Student: The target is ribosomal-protein-alanine acetyltransferase from Shimia thalassica.

Target sequence: MIPAGVLQFAPSTEASAIELAELRALAMKPGLTRLGRYDDTRVRSRFLETFSPEHTTQVLDNGLLAAFFVLREQDDHLLLDHLYVHPDWQGQNIGRRVINHVIDQSSTKGLPVRLMALKESPANQFYQSCGFHKTGETAFDILYERPLP

Starting minibinder: NEEEEEELQEEYVETMEEYIKELKKERPEKAKEIEKAYEEVKKNFKKMSKEDRRQIFEYGRALARLAMRSKSPVIRQKVLEFLNKARRLAQQ

A model of the two together, with the target as the first chain:
């Protein structure tokens, strides 16, 4: 396995939408299939309808799209709304490297980070290992916050 | 159900035709190419399965909305590719 090089964090544009929709569909497919909710067309169309390039950051490894995430500044926190890692970059700590980037933004802005993860997702253990702790839950999600140091 | 499909079809048609109309203002030759493919797909909806029509209406509506707001030649090419794929489904 070739380790990922130096990651570039780059803004997205409307022209990126279809490539991002494909990455998201690949990342979501196992979980949605397990829930009996996966539909090739709907997972893509819903992303295209709601895509927000001004809040979406692409994570590039030598110009290749390894991941993307949505980070929104709220009044009293940063919301990490989505984080998707391309399957071809699994096992290369891309998720942790994105979280480290987000933590740097948290420190710069003086705001804690919040996110949520599906209750049965392996992402729960990952976020806990990054310093996030549970603050609540919904029917389907666990809510997390990483406080300011 | 049939009412939901009719509504989805109407939304798709309205959105795609609006996109073509706006594109004609700026890129008339490209708009003509897209319009030709669109009209062929529209003419042949009855030859497609219900599932194929649902996919075309749902994705096509989202893609056309994206194309209108982005004004990107990359997205415009994707609209043409989508319509050409839909045309091939009508030929099966």
């Amino acid at each position: 396995m070739i380790p990922a090089g130096v990651l570039q964090f780059a803004p997205s544009t409307e022209a990126s939408a279809i490539e991002l929709a494909e990455l998201r569909a690949l990342a979501m497919k196992p979980g949605l299939t397990r829930l009996g909710r996966y539909d090739d067309t709907r997972v893509r169309s819903r992303f295209l309808e709601t895509f927000s390039p001004e809040h979406t950051t692409q994570v590039l490894d030598n110009g290749l799209l390894a991941a993307f995430f949505v980070l929104r500044e709220q009044d009293d926190h940063l919301l990490l709304d989505h984080l998707y890692v391309h399957p071809d970059w699994q096992g290369q700590n891309i998720g942790r490297r994105v979280i480290n980037h987000v933590i740097d933004q948290s420190s710069t802005k003086g705001l804690p980070v919040r996110l949520m993860a599906l209750k049965e997702s392996p992402a729960n253990q990952f976020y806990q290992s990054c310093g996030f702790h549970k603050t609540g839950e919904t029917a389907f999600d666990i809510l997390y916050e990483r406080p300011l140091p | 159900n049939e009412e939901e499909e009719e509504e989805l079809q109407e939304e798709y048609v309205e959105t795609m035709e609006e996109y073509i109309k706006e594109l004609k203002k700026e890129r008339p030759e490209k708009a003509k190419e897209i319009e030709k493919a669109y009209e062929e797909v529209k003419k042949n909806f009855k030859k497609m399965s219900k599932e194929d029509r649902r996919q075309i209406f749902e994705y096509g509506r989202a893609l056309a909305r994206l194309a209108m707001r982005s004004k990107s030649p990359v997205i415009r090419q994707k609209v043409l590719e989508f319509l050409n794929k839909a045309r091939r489904l009508a030929q099966q």

Tutor: Every structure and binding change we discuss is a computational prediction, not an experimental observation.

Student: Could R54H/Q55H/K78Q give the binder a tighter hold on the target?

Tutor: No, the predicted hold stays similar, so the starting design remains the incumbent. The binder's His55 adds a hydrogen bond to target Thr41, but His54 gives up the arginine's salt bridge with target Asp39. Binder Gln78 rests against target Ile18, as the lysine does. The gain and loss may cancel.

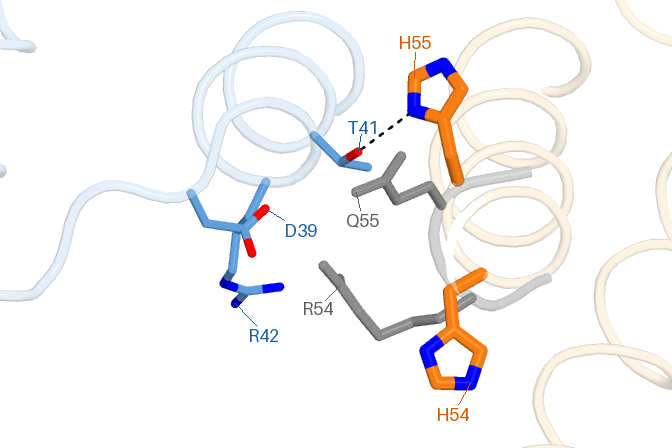
Q55H and R54H near target Asp39, Thr41 and Arg42, with old side chains gray, new ones orange and target residues blue. The close-ups each come from a single predicted structure, whose polar contacts are dashed; the text counts only contacts that most of the models share.

Student: Is Q55E/Y59H/L66M predicted to strengthen or weaken binding?

Tutor: It is predicted to weaken it, and the incumbent stays. The variant has no reliable placement, so only the old contacts offer clues. Binder Gln55 lies against target Thr41, Tyr59 against target Arg44 and Leu48, and Leu66 against target Glu14 and Ala17. Disturbing that much packing along helix 3 may be the cost.

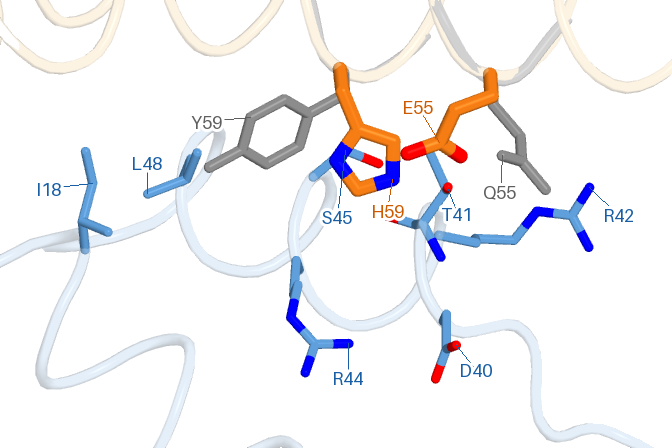
Y59H and Q55E laid onto the earlier pose, with target residues including Thr41, Arg44 and Leu48.

Student: What is the expected outcome of L8D/Q55H/E58V relative to the incumbent?

Tutor: Binding is likely much improved, and all three substitutions carry forward. Binder Val58 keeps the glutamate's packing against target Thr41, while giving up a salt bridge to target Arg42 and a hydrogen bond to Ser45. Binder His55 adds a hydrogen bond to that same threonine, and position 8 has no lasting target contact before or after. Threonine offers both a methyl and a hydroxyl, so a nonpolar neighbor plus a polar one may suit it, though no substitution is isolated here.

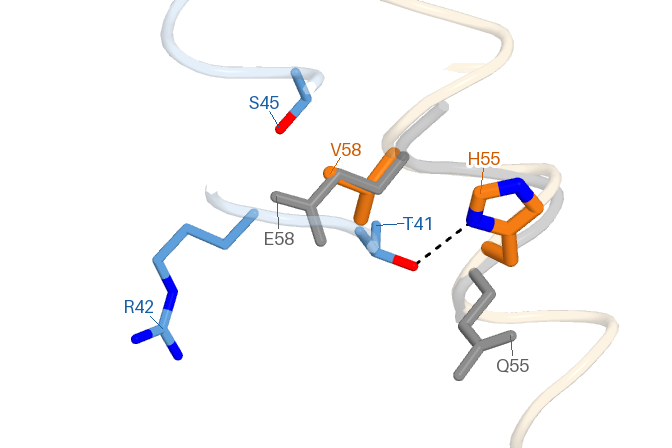
E58V and Q55H with target Thr41, Arg42 and Ser45.

Student: Does E10A/R54H/K78Q bring a gain in affinity?

Tutor: No, it reduces predicted affinity and is set aside. Binder His54 hydrogen-bonds to target Asp39 in place of the salt bridge, and packs against target Thr41 while binder His55 stops doing so. Binder Gln78 still meets target Ile18, and position 10 stays out of steady contact. Losing the charge pair could contribute, although the first step absorbs that loss in a different combination.

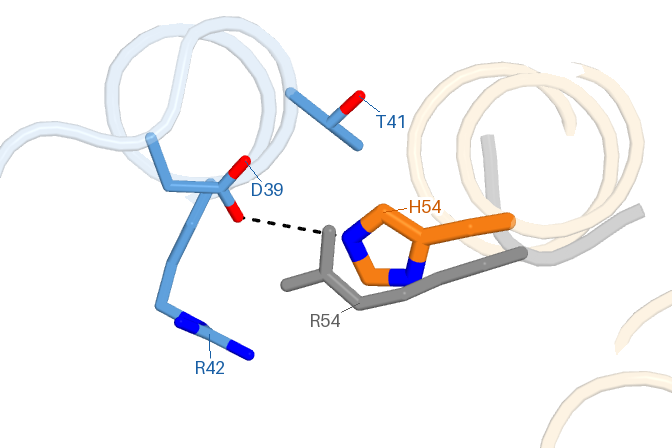
R54H with target Asp39, Thr41 and Arg42.

Student: Could R54K/H55K/K78Q tighten the hold?

Tutor: No, the modelled hold is far looser, so the incumbent stands. Binder Lys54 preserves the bridge to target Asp39, and Gln78 the contact with target Ile18. Binder Lys55, however, only grazes target Thr41. The loss of histidine's hydrogen bond and packing is the likeliest explanation.

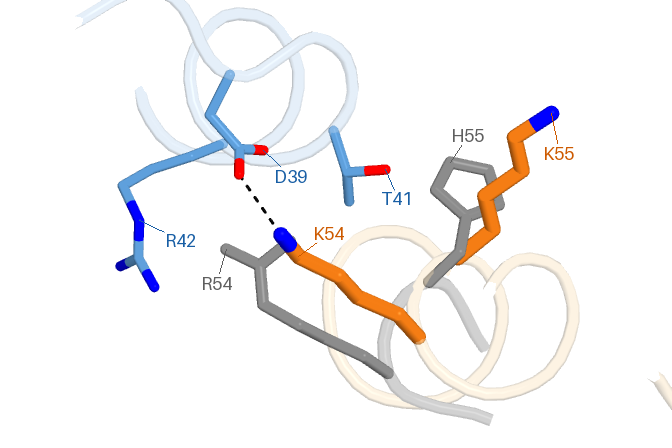
R54K and H55K with target Asp39, Thr41 and Arg42.

Student: Should we expect S70T/I75V/R76A to strengthen or weaken binding?

Tutor: It is predicted to strengthen it, and this becomes the incumbent. Binder Thr70 keeps the serine's contact with target Glu14, and Val75 on helix 4 settles against that glutamate, which the isoleucine only brushes. Binder position 76 has no steady partner either way. Elsewhere, binder Leu66 reaches target Phe51, while binder Ser72 and Arg69 gain hydrogen bonds to target Glu14 and the Glu49 backbone, respectively. The compact branched side chains may let this region seat more closely.

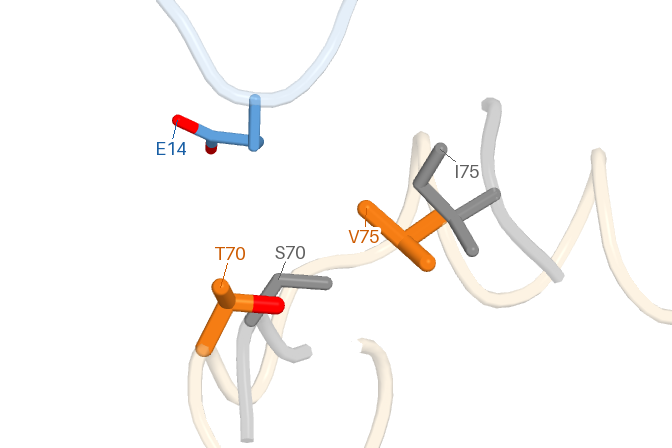
S70T and I75V with target Glu14.

Student: How is H55R/L63R/K78A expected to compare with the incumbent?

Tutor: Binding is likely severely impaired, and nothing is kept. In the incumbent, His55 hydrogen-bonds to target Thr41, Leu63 skims target Leu48, and Lys78 lies against target Ala15 and Ile18. Putting charge near a leucine while trimming the lysine's hydrocarbon stem could hurt, as could losing histidine, but the variant's position is too uncertain to tell.

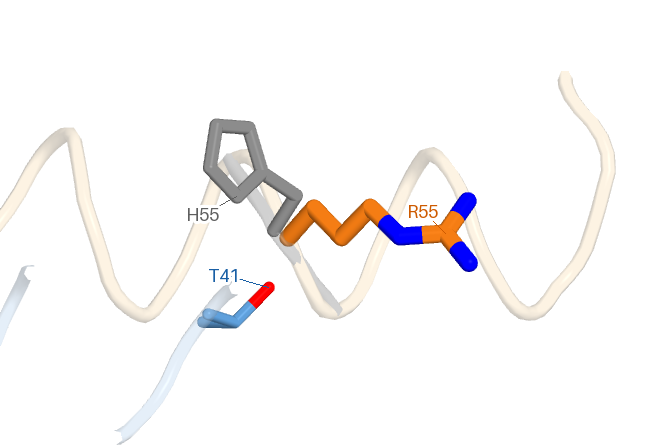
H55R laid onto the earlier pose, with target Thr41.

Student: Is L66A a gain-of-affinity substitution?

Tutor: No, computed affinity falls sharply, so leucine stays. Binder Leu66 packs against target Phe51, and with alanine no dependable bound arrangement emerges. This lone substitution shows that the position matters in the predictions, probably because a methyl group is too short to maintain the hydrophobic contact.

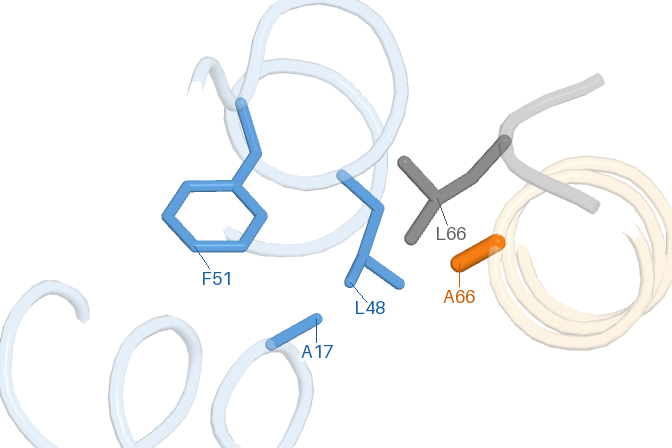
L66A with target Ala17, Leu48 and Phe51.

Student: Could R54P/Y59W/R61L give a tighter hold?

Tutor: No, the predicted hold is much looser, and the incumbent remains. Binder Arg54 and Arg61 form salt bridges with target Asp39 and Glu49, which neither replacement can do. Proline may also disturb helix 3, and tryptophan may fit poorly where binder Tyr59 meets target Arg44 and Leu48. Without a trustworthy placement, these remain guesses.

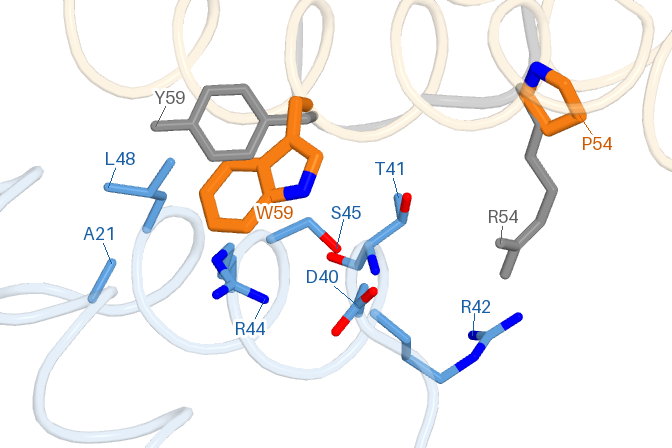
Y59W and R54P laid onto the earlier pose, with target residues including Thr41, Arg42, Arg44 and Leu48.

Student: Is H55Y/V74A/K78A predicted to strengthen or weaken binding?

Tutor: It is predicted to weaken it greatly, so it is dropped. Binder Tyr55 hardly reaches target Thr41 and lacks histidine's hydrogen bond. Binder Ala74 still touches target Ala15, while Ala78 loses that residue but keeps target Ile18. The links from binder Arg61 to target Glu49 and from binder Ser72 to target Glu14 also vanish. Despite new packing between binder Leu63 and target Leu48, the damage seems to spread across the interface.

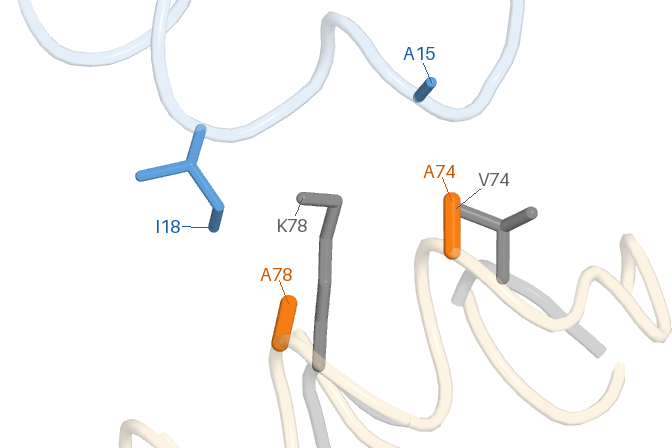
K78A and V74A with target Ala15 and Ile18.

Student: What is the expected outcome of K78Q alone?

Tutor: Binding is likely improved, making this the new incumbent. Binder Lys78 only packs against target Ala15 and Ile18, whereas glutamine keeps the isoleucine contact and hydrogen-bonds to the alanine's backbone. That bond from its amide plausibly explains the gain. The same substitution appears in three earlier steps that bring no improvement, so its companions may mask it there, or it may depend on the nearby changes adopted since.

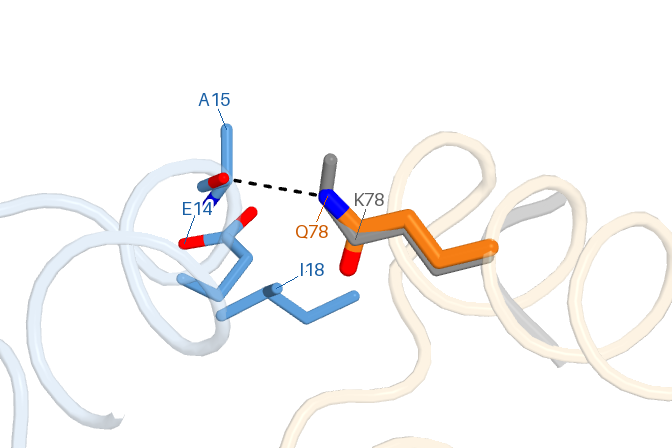
K78Q with target Glu14, Ala15 and Ile18.

Student: Is R69F a gain-of-affinity substitution?

Tutor: No, it lowers predicted affinity, and arginine stays. Binder Arg69 hydrogen-bonds to the backbone of target Leu48, Glu49 and Phe51. A phenyl ring cannot donate such bonds and finds no stable contact instead. Binder Arg61 and Arg65 also lose their bridges to target Glu49, suggesting that the arginine at 69 helps position the helix.

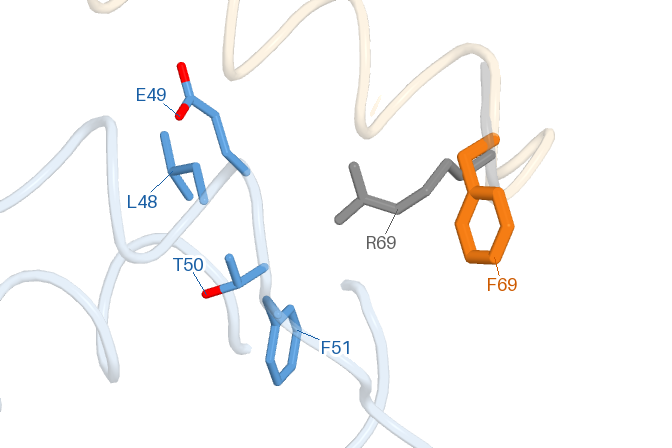
R69F with target Leu48, Glu49, Thr50 and Phe51.

Student: Could H55Q/R69L/Q78M hold the target more tightly?

Tutor: No, the computed hold is far looser, leaving the incumbent in place. Each substitution removes hydrogen bonding. Binder Gln55 scarcely meets target Thr41, Leu69 has no steady partner, and Met78 packs against target Ala15 and Ile18 without the backbone bond. The bridge from binder Arg65 to target Glu49 goes too. The remaining packing apparently cannot make up for these polar links.

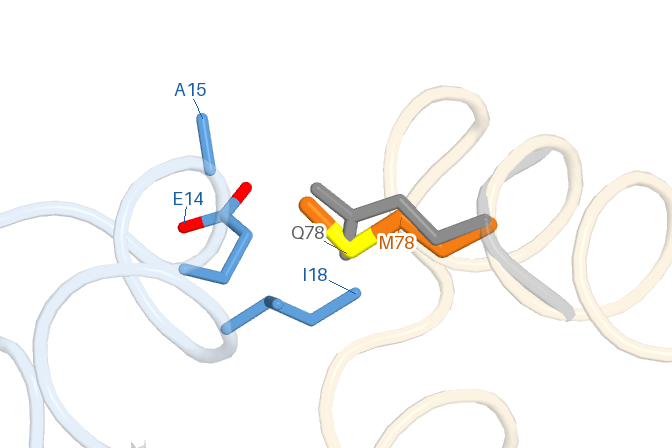
Q78M with target Glu14, Ala15 and Ile18.

Student: Would Y59M/L66A/R69M strengthen or weaken binding?

Tutor: It is predicted to weaken it drastically and is not adopted. No bound geometry is reliable, but the substitutions remove the ring facing target Arg44 and Leu48, the leucine against target Phe51, and the arginine that bonds to the target's backbone. L66A is very damaging alone, so the methionines' share is unclear.

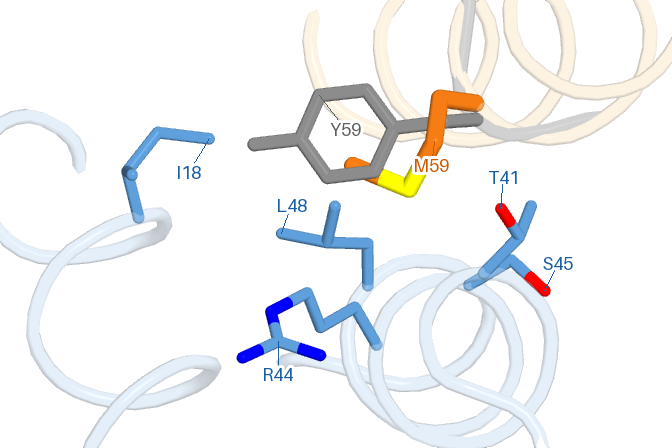
Y59M with target Ile18, Thr41, Arg44, Ser45 and Leu48.

Student: How is R54Y/A62L/L63Y expected to fare against the incumbent?

Tutor: Binding is likely much impaired, so the incumbent stays. Binder Ala62 nestles against target Ser45, Leu48 and Glu49, and binder Leu63 touches target Ile18. Larger side chains there may push the surfaces apart, and binder Tyr54 cannot form the salt bridge to target Asp39. This is inference, since the variant cannot be placed with confidence.

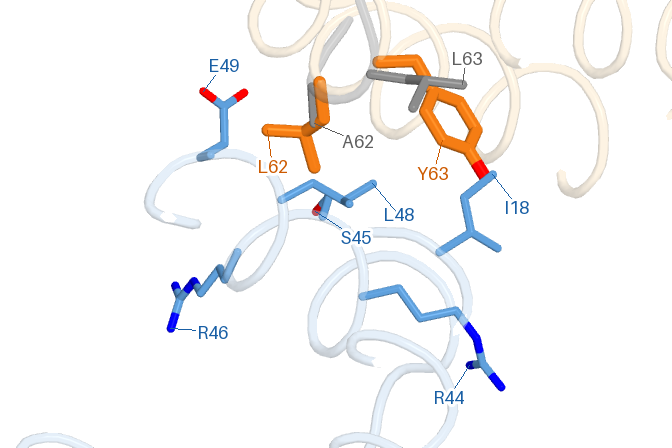
A62L and L63Y laid onto the earlier pose, with target residues including Ile18, Ser45, Leu48 and Glu49.

Student: Which design comes out best overall?

Tutor: The one carrying L8D/Q55H/E58V/S70T/I75V/R76A/K78Q. It is predicted to bind far better than the start, with a confidently modelled interface.

Final sequence: NEEEEEEDQEEYVETMEEYIKELKKERPEKAKEIEKAYEEVKKNFKKMSKEDRRHIFVYGRALARLAMRTKSPVVAQQVLEFLNKARRLAQQ

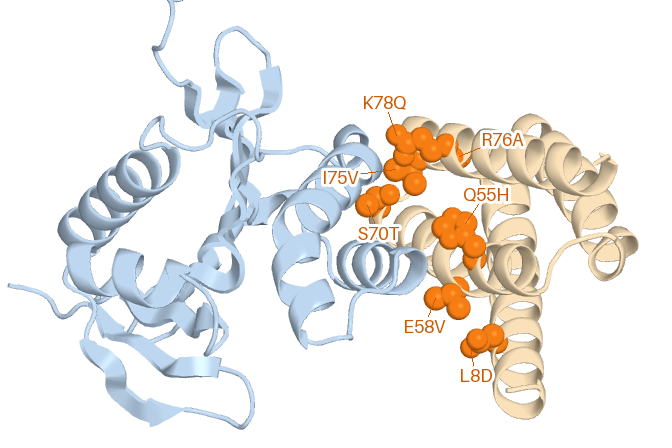
The whole final complex, with the target pale blue, the binder pale orange and side chains that differ from the start as orange spheres.

Student: What does this target want from a binder?

Tutor: Along helix 3, the predictions favor a packed center supported by polar anchors. Binder Tyr59 covers target Arg44 and Leu48, a small Ala62 fits beside target Ser45, and Leu63 and Leu66 reach target Ile18 and Phe51. Binder His55 and Val58 give target Thr41 a hydrogen bond and a nonpolar neighbor. Positive side chains pair with the target's acids, binder Arg54 with Asp39 and binder Arg61 and Arg65 with Glu49, while binder Arg69 donates hydrogen bonds to the target's backbone.

Toward helix 4, they favor compact residues: binder Thr70, Ser72 and Val75 around target Glu14, and Val74 against target Ala15, whose backbone takes a hydrogen bond from binder Gln78.

The clearest evidence is for binder Leu66, Arg69 and Gln78, each examined through a single substitution. The predictions argue against shrinking position 66 or making 69 nonpolar. Less directly, they also discourage replacing the histidine at 55, removing the salt bridges from 54 and 61, and adding bulk at 62 and 63.